The target was the PRC barrel domain of ribosome maturation factor RimM from Magnetococcus marinus.

Target sequence: GVDGIWADLIGCQVVEVDGTELGRVVEMMATGANDVLIVRGGPEGEKLLPYIEEVVVELDLDRQIIKVKLMEGM

Starting minibinder sequence: MLTEAERERLRRNGEGTLRLMRYLARRARRELAAARGDPERLAEIRAQAESNKRSLLAMFRMNTRDFPPEAVAEPEERLRAILRE

A model of the two together, with the target as the first chain:
């Protein structure tokens, strides 16, 4: 990943498309297949979200908000 | 039958899942060491590790959702077996 964009993503609030708050990004990890957002602080504990267009549907760095669409089992 | 490109993508997704699993395992070891003497915190770390295993399988399924189910059944079962260890 690009270190600048990763730094901008750390600390962002993560919300599902239905408005549910999932927590904040505490870490990014590269896996070789996709980058992963590690999100903590929400009601379901830590969530691992792939940083791909199917999941990350809106990115507002000025407001520090990432909107995600969760798939079954996420 | 999967194409060669499709087989490689499936292989990379499996390897990526295992890489993330190994990273999370190392992180959990550090967290457990830092939480020595705190049984409530230790239990939280262990519970989170179990939740992470479920999330890793969900991510694999999402990344490979466009494959026929028969193509991903064996790689998924191998991941489940590794995660149980």

All structures here were predicted, and every statement about binding was computed from them rather than measured.

## Design 1: N13I/R65M

In the starting binder, Asn13 on helix 1 only grazed target Ala33 and Asn34, while Arg65, in a loop, formed a salt bridge with target Glu54. With both replaced, predicted binding was stronger, and this design became the current lead. Ile13 packed against target Ala33, whereas Met65 made no lasting contact. A nonpolar partner for the alanine methyl group may have outweighed the lost salt bridge, although neither edit was tested alone.

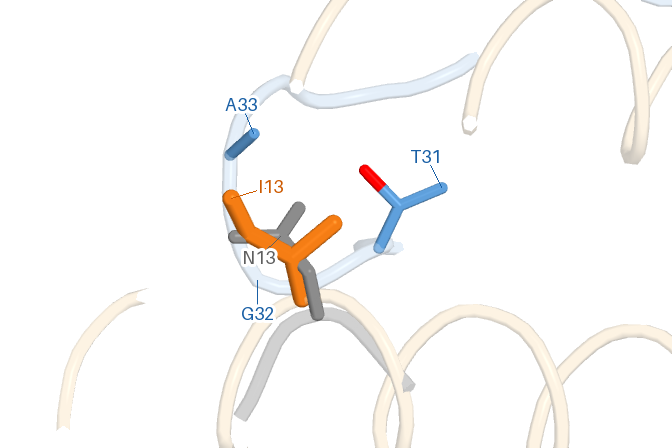
N13I beside target Thr31, Gly32 and Ala33, with the old binder laid onto the new pose, the old side chain gray, the new one orange and target residues blue. In every panel, a dashed line is a polar contact in that particular model; only those that persist from model to model count as bonds in the text.

## Design 2: I13E

This edit put a carboxylate where the binder's Ile13 had rested on target Ala33. Predicted binding was weaker. Glu13 hydrogen-bonded to target Asn34 but gave up the packing on Ala33, suggesting that the new bond did not repay the loss of nonpolar contact and the cost of drawing a charge out of water.

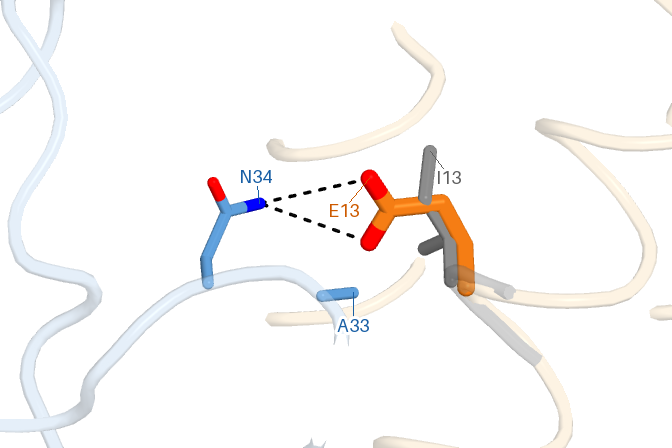
I13E near target Ala33 and Asn34, with the old binder laid onto the new pose.

## Design 3: R27W

Arg27, on binder helix 1, formed a salt bridge with target Glu46 while lying close to the like charge of target Arg40. Tryptophan in its place was expected to hurt greatly. The indole leaned against Arg40, but the bridge to Glu46 vanished, as did one between binder Glu31 and target Arg40. Relief of charge repulsion was apparently poor compensation for disturbing these ion pairs with a bulky ring.

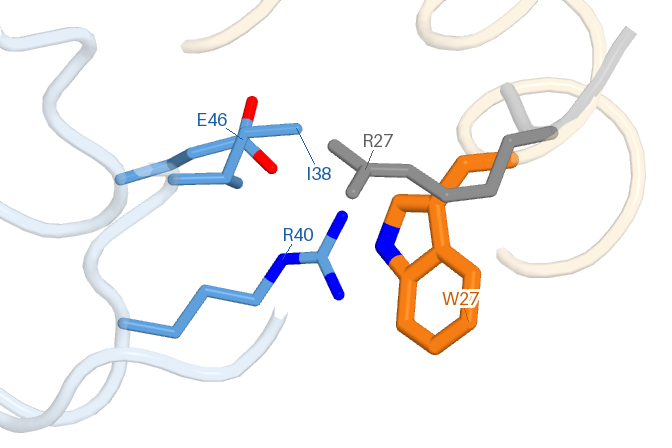
R27W with target Ile38, Arg40 and Glu46.

## Design 4: Q48H/S55L

Both edits fell on binder helix 2, where Gln48 lay against target Glu46 and hydrogen-bonded to its backbone, and Ser55 just brushed target Gly73. Predicted binding was much weaker than for the current lead. The binder could not be placed reliably on the target, so no new contacts could be read. Loss of the glutamine's bond and crowding by the larger leucine were both possible causes.

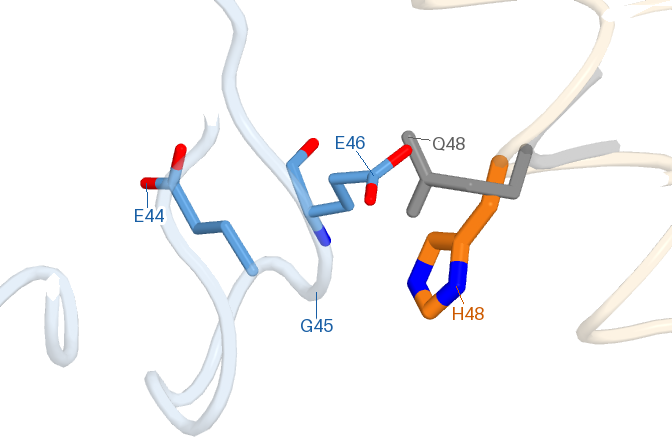
Q48H near target Glu44, Gly45 and Glu46, with the variant laid onto the earlier design's pose.

## Design 5: R27Q

The binder's Arg27, the salt-bridge partner of target Glu46, was changed to a neutral, polar glutamine. The edit was expected to hurt. Gln27 scarcely reached target Arg40 and no longer engaged Glu46. New contacts elsewhere, including binder Tyr23 against target Ile38, did not make up the difference, which pointed to the missing ion pair as the likely cost.

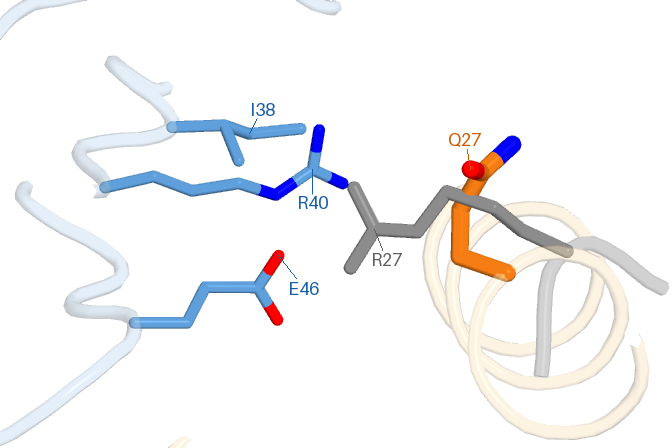
R27Q alongside target Ile38, Arg40 and Glu46.

## Design 6: L20A

Leu20, on binder helix 1, sat against the target's strand residues Met29 and Val36. Trimming it to alanine made predicted binding much stronger, and L20A joined the current lead. Ala20 still touched Met29, and the binder's Leu24 and Leu56 now packed on that methionine too, while binder Arg12 reached target Gly32. The leucine had probably acted as a spacer, and its removal seemed to let both helices settle around Met29.

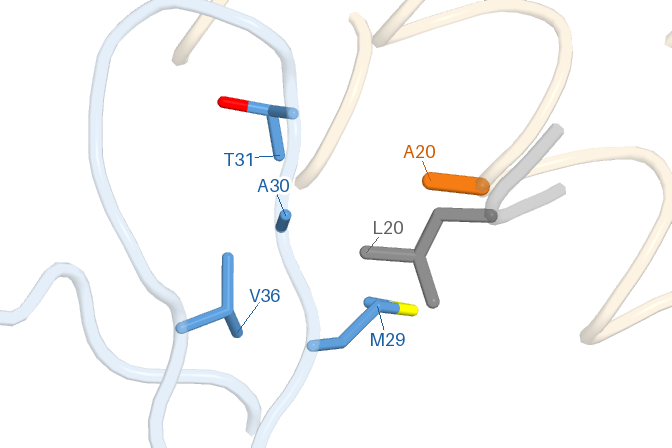
L20A facing target Met29, Ala30, Thr31 and Val36.

## Design 7: G16T/A20M

Two small residues on binder helix 1 were enlarged: Gly16, which skimmed target Ala30, Thr31 and Gly32, and Ala20, which touched target Met29. The pair was expected to hurt severely, and no trustworthy arrangement of the complex emerged. Added bulk plausibly kept the helix from approaching the target, in keeping with the effect of L20A, but the blame could not be divided between the edits.

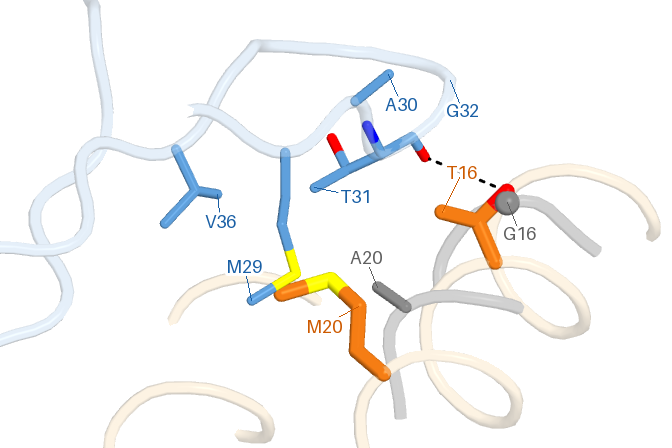
G16T/A20M with target Met29, Ala30, Thr31, Gly32 and Val36.

## Design 8: Q48H

This time histidine alone replaced the binder's Gln48, which packed against target Glu46 and bonded to its backbone. The result was weaker predicted binding. His48 lay against target Gly45 and Glu46, and its hydrogen bond went to the backbone of Glu44 instead. The flexible amide presumably matched this target loop better than the rigid ring did.

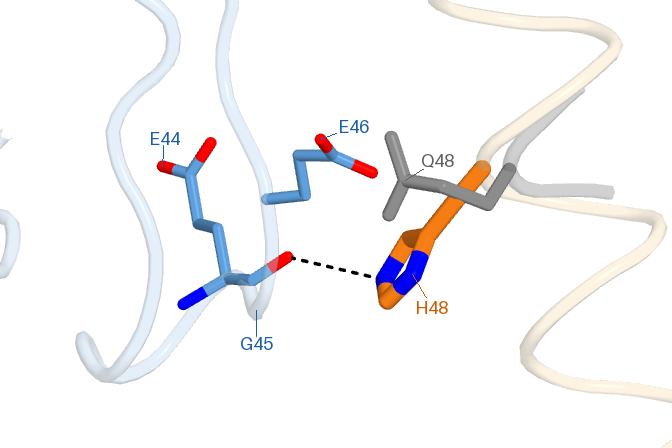
Q48H beside target Glu44, Gly45 and Glu46.

## Design 9: M59R

Met59, on binder helix 2, covered a hydrophobic patch formed by target Val36, Leu48 and Pro50. With arginine there, predicted binding was far weaker. Arg59 retained only the contact with Pro50, and binder Met62 came away from target Ile52. The patch offered nothing to neutralize a guanidinium group, so the charge was probably too costly to bury.

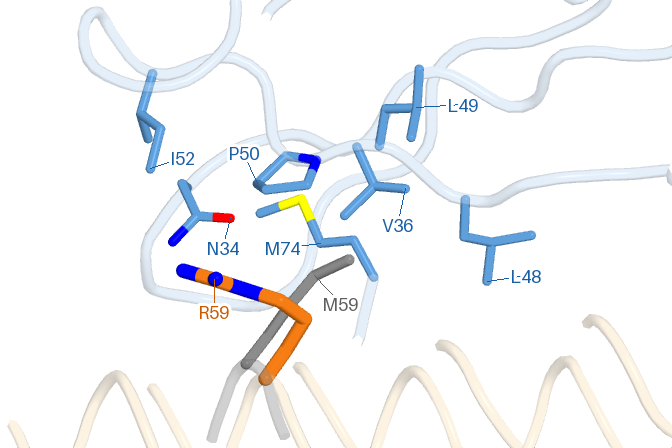
M59R among target residues including Val36, Leu48, Pro50 and Ile52.

## Design 10: N52S

The binder's Asn52, on helix 2, hydrogen-bonded to target Glu46 and rested on target Leu48. Shortening it to serine was expected to hurt. Ser52 preserved both contacts, but binder Gln48 lost its bond to the Glu46 backbone, and binder Arg41 came near the like charge of target Arg40. The penalty may therefore have been indirect, arising from a shift that let the shorter side chain reach its partners.

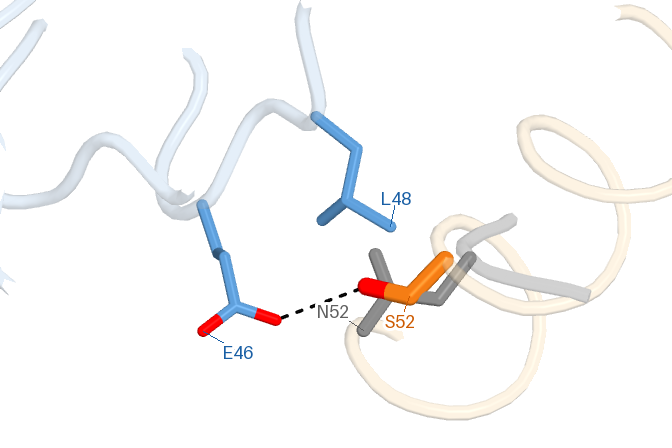
N52S with target Glu46 and Leu48.

## Design 11: I13S/N63I

Ile13 on binder helix 1 and Asn63 on helix 2 both packed against target Ala33, and Asn63 also hydrogen-bonded to target Asn34. Changing them together left predicted binding much weaker. Both new side chains made only glancing contact with the target, and binder Leu56 and Met59 lost their hold on target Met29 and Leu48, respectively. Releasing this loop from both helices likely loosened the neighboring packing, though each edit's share was unknown.

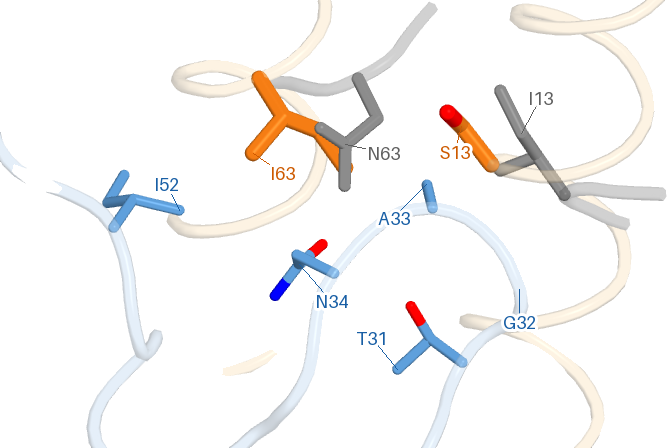
I13S/N63I around target Thr31, Gly32, Ala33, Asn34 and Ile52.

## Design 12: N63T

Here the binder kept Ile13, and only Asn63, the partner of target Ala33 and Asn34, was changed. Predicted binding was weaker than for the current lead. Thr63 hardly met either residue, and the contacts of binder Arg12 with target Gly32 and binder Leu56 with target Met29 disappeared. Although threonine can form hydrogen bonds, its short, branched side chain seemed unable to match the reach of the amide.

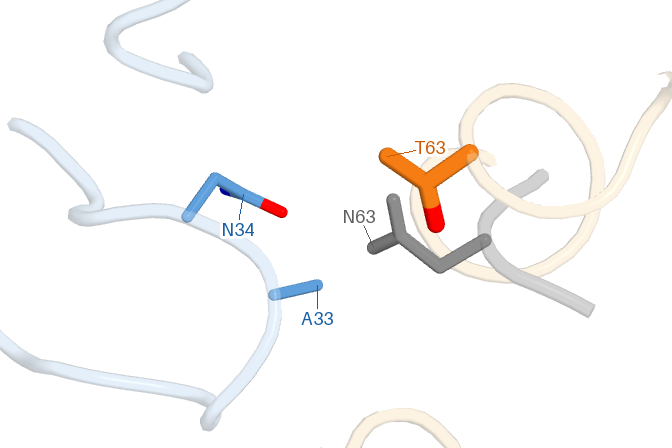
N63T next to target Ala33 and Asn34.

## Design 13: R27Q/Q48R

Two binder residues that held target Glu46 were edited: Arg27, which paired with its charge, and Gln48, which bonded to its backbone. The combination was expected to hurt substantially. Arg48 formed its own salt bridge with Glu46 but lacked the backbone bond, Gln27 found no steady partner, and binder Glu31 lost its bridge to target Arg40. Moving the positive charge to the other helix apparently could not reproduce the original polar network.

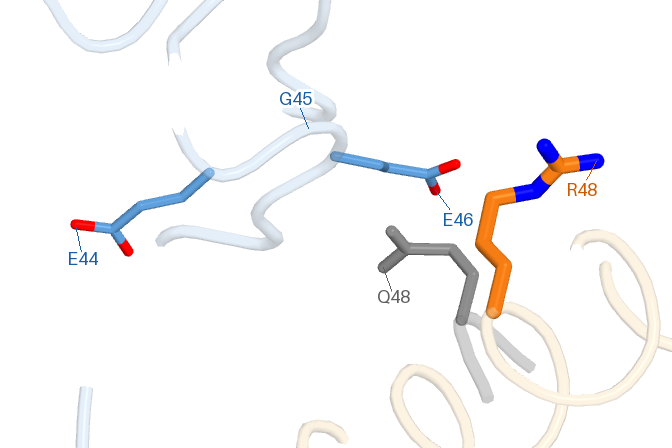
Q48R near target Glu44, Gly45 and Glu46.

## Design 14: I13V

The binder's Ile13, in contact with target Ala33, was shortened by one carbon. Predicted binding was essentially unchanged, and the current lead kept isoleucine. Val13 still packed against Ala33, and binder Arg12 gained a hydrogen bond to the backbone of target Gly32. A smaller branched, nonpolar side chain seemed sufficient for so small a partner.

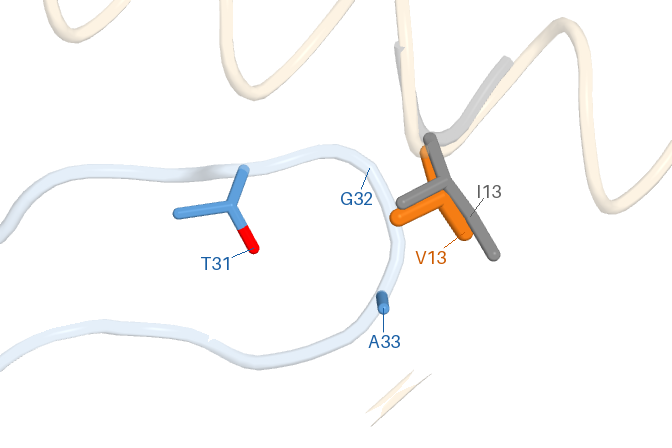
I13V with target Thr31, Gly32 and Ala33.

## Design 15: L24F

Leu24, on binder helix 1, lay against target Met29. Phenylalanine made little difference to predicted binding and was not carried forward. The ring touched target Leu48 as well as Met29, but binder Leu56 lost Met29, binder Tyr23 stopped packing on target Glu27, and the bridge from binder Glu31 to target Arg40 broke. Gains and losses appeared to cancel.

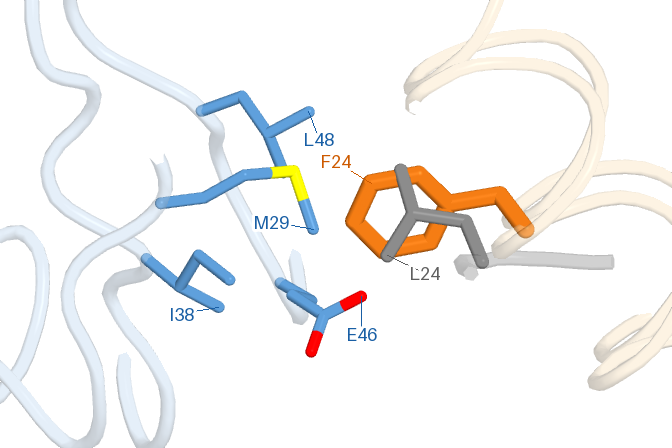
L24F among target Met29, Ile38, Glu46 and Leu48.

## Design 16: R27M

Methionine, long and flexible but uncharged, replaced the binder's Arg27 opposite target Glu46 and Arg40. Predicted binding became weaker. Met27 made no persistent contact, and binder Glu31 again parted from Arg40. Taken with the tryptophan and glutamine variants, this suggested that the position needed its charge, since all three had lost the salt bridge to Glu46.

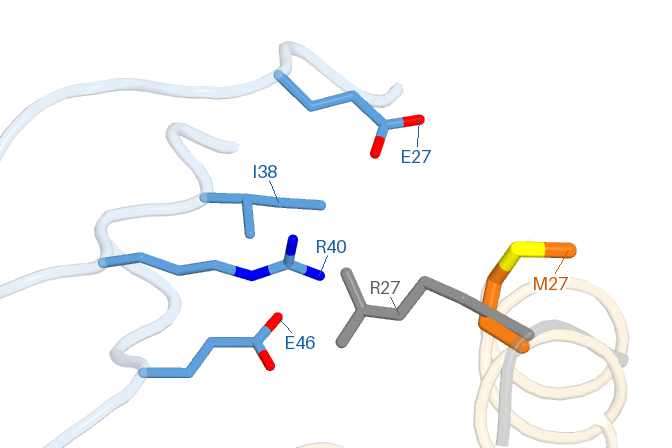
R27M with target Glu27, Ile38, Arg40 and Glu46.

## Design 17: K53H

Lys53, on binder helix 2, had no stable contact with the target. Its replacement by histidine was expected to help, and the edit was added to the current lead. His53 did not engage the target either. Binder Arg12 gained a hydrogen bond to the backbone of target Gly32, but the same bond had appeared with I13V to no clear benefit, so the contacts left the improvement unexplained.

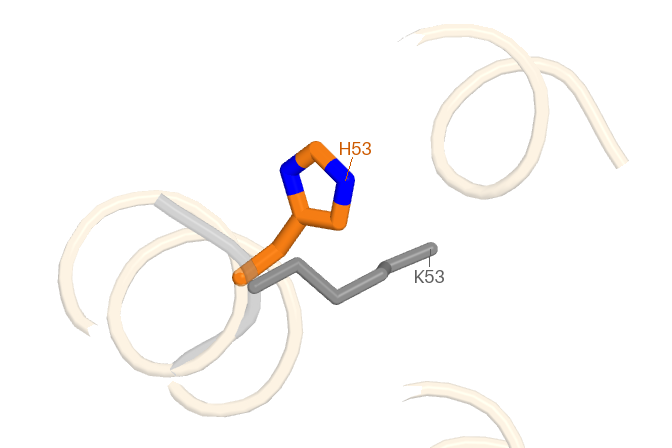
K53H on the binder, with no target residue close enough to be drawn.

## Design 18: G16S/M62I

Gly16 on binder helix 1 lightly touched target Ala30, Thr31 and Gly32, and Met62 on helix 2 packed against target Ile52. With both edited, predicted binding was far weaker. Ser16 pressed on Thr31 and Gly32, while Ile62 met target Met71 in place of Ile52. Binder Arg12 and Ile13 lost their packing on the target loop, and the backbone hydrogen bond between binder Thr17 and target Thr31 disappeared. Even a small side chain at position 16 may have pushed the loop away, though M62I could also have contributed.

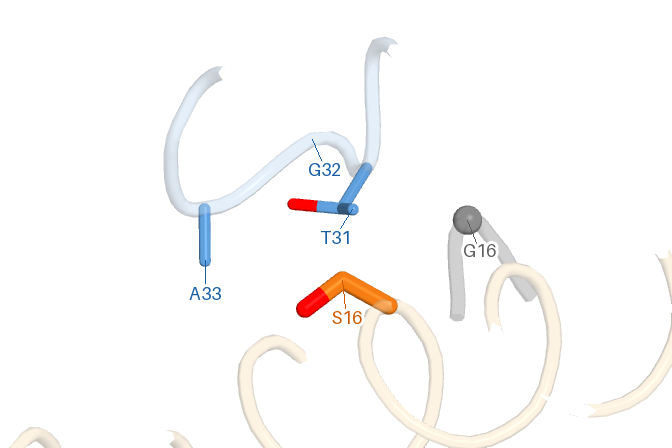
G16S beside target Thr31, Gly32 and Ala33.

## The final design and what the target favored

The best design overall was design 17, which carried N13I/L20A/K53H/R65M. Its predicted binding was much stronger than that of the starting binder, and its interface was modelled with confidence.

Final sequence: MLTEAERERLRRIGEGTLRAMRYLARRARRELAAARGDPERLAEIRAQAESNHRSLLAMFRMNTMDFPPEAVAEPEERLRAILRE

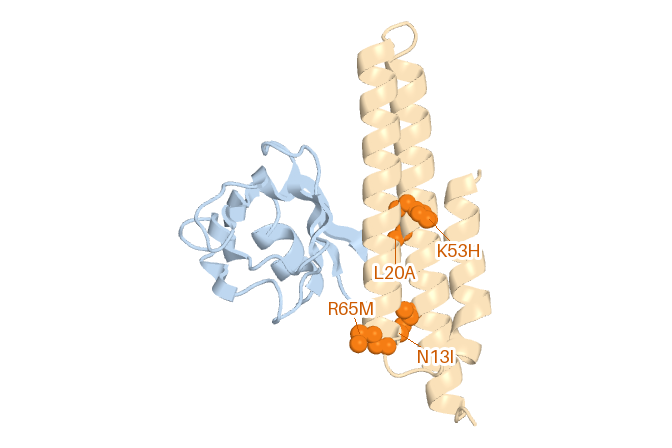
The whole final complex, with the target pale blue, the binder pale orange and the side chains that differ from the start as orange spheres.

The predictions favored a close, nonpolar fit over the target's strands. A small alanine at binder position 20 sat on target Met29, flanked by Leu56 and by either leucine or phenylalanine at 24. Binder Met59 covered target Val36, Leu48, Leu49 and Pro50, and binder Met62 reached target Ile52. Along the target loop from Thr31 to Asn34, the preferred binder had isoleucine or valine at 13, a hydrogen-bonding asparagine at 63 and probably glycine at 16, although positions 16 and 62 were changed only in paired edits.

Around target Glu46, the predictions favored a specific set of polar binder residues: Arg27 for the salt bridge, and the amides of Gln48 and Asn52 for hydrogen bonds. Histidine was preferred to lysine at 53 for no evident structural reason. The changes to avoid, by these predictions, were added bulk at 20 and probably 16, a charge on the nonpolar contacts at 13 or 59, a neutral residue at 27, and shorter or stiffer substitutes for the amides at 48, 52 and 63.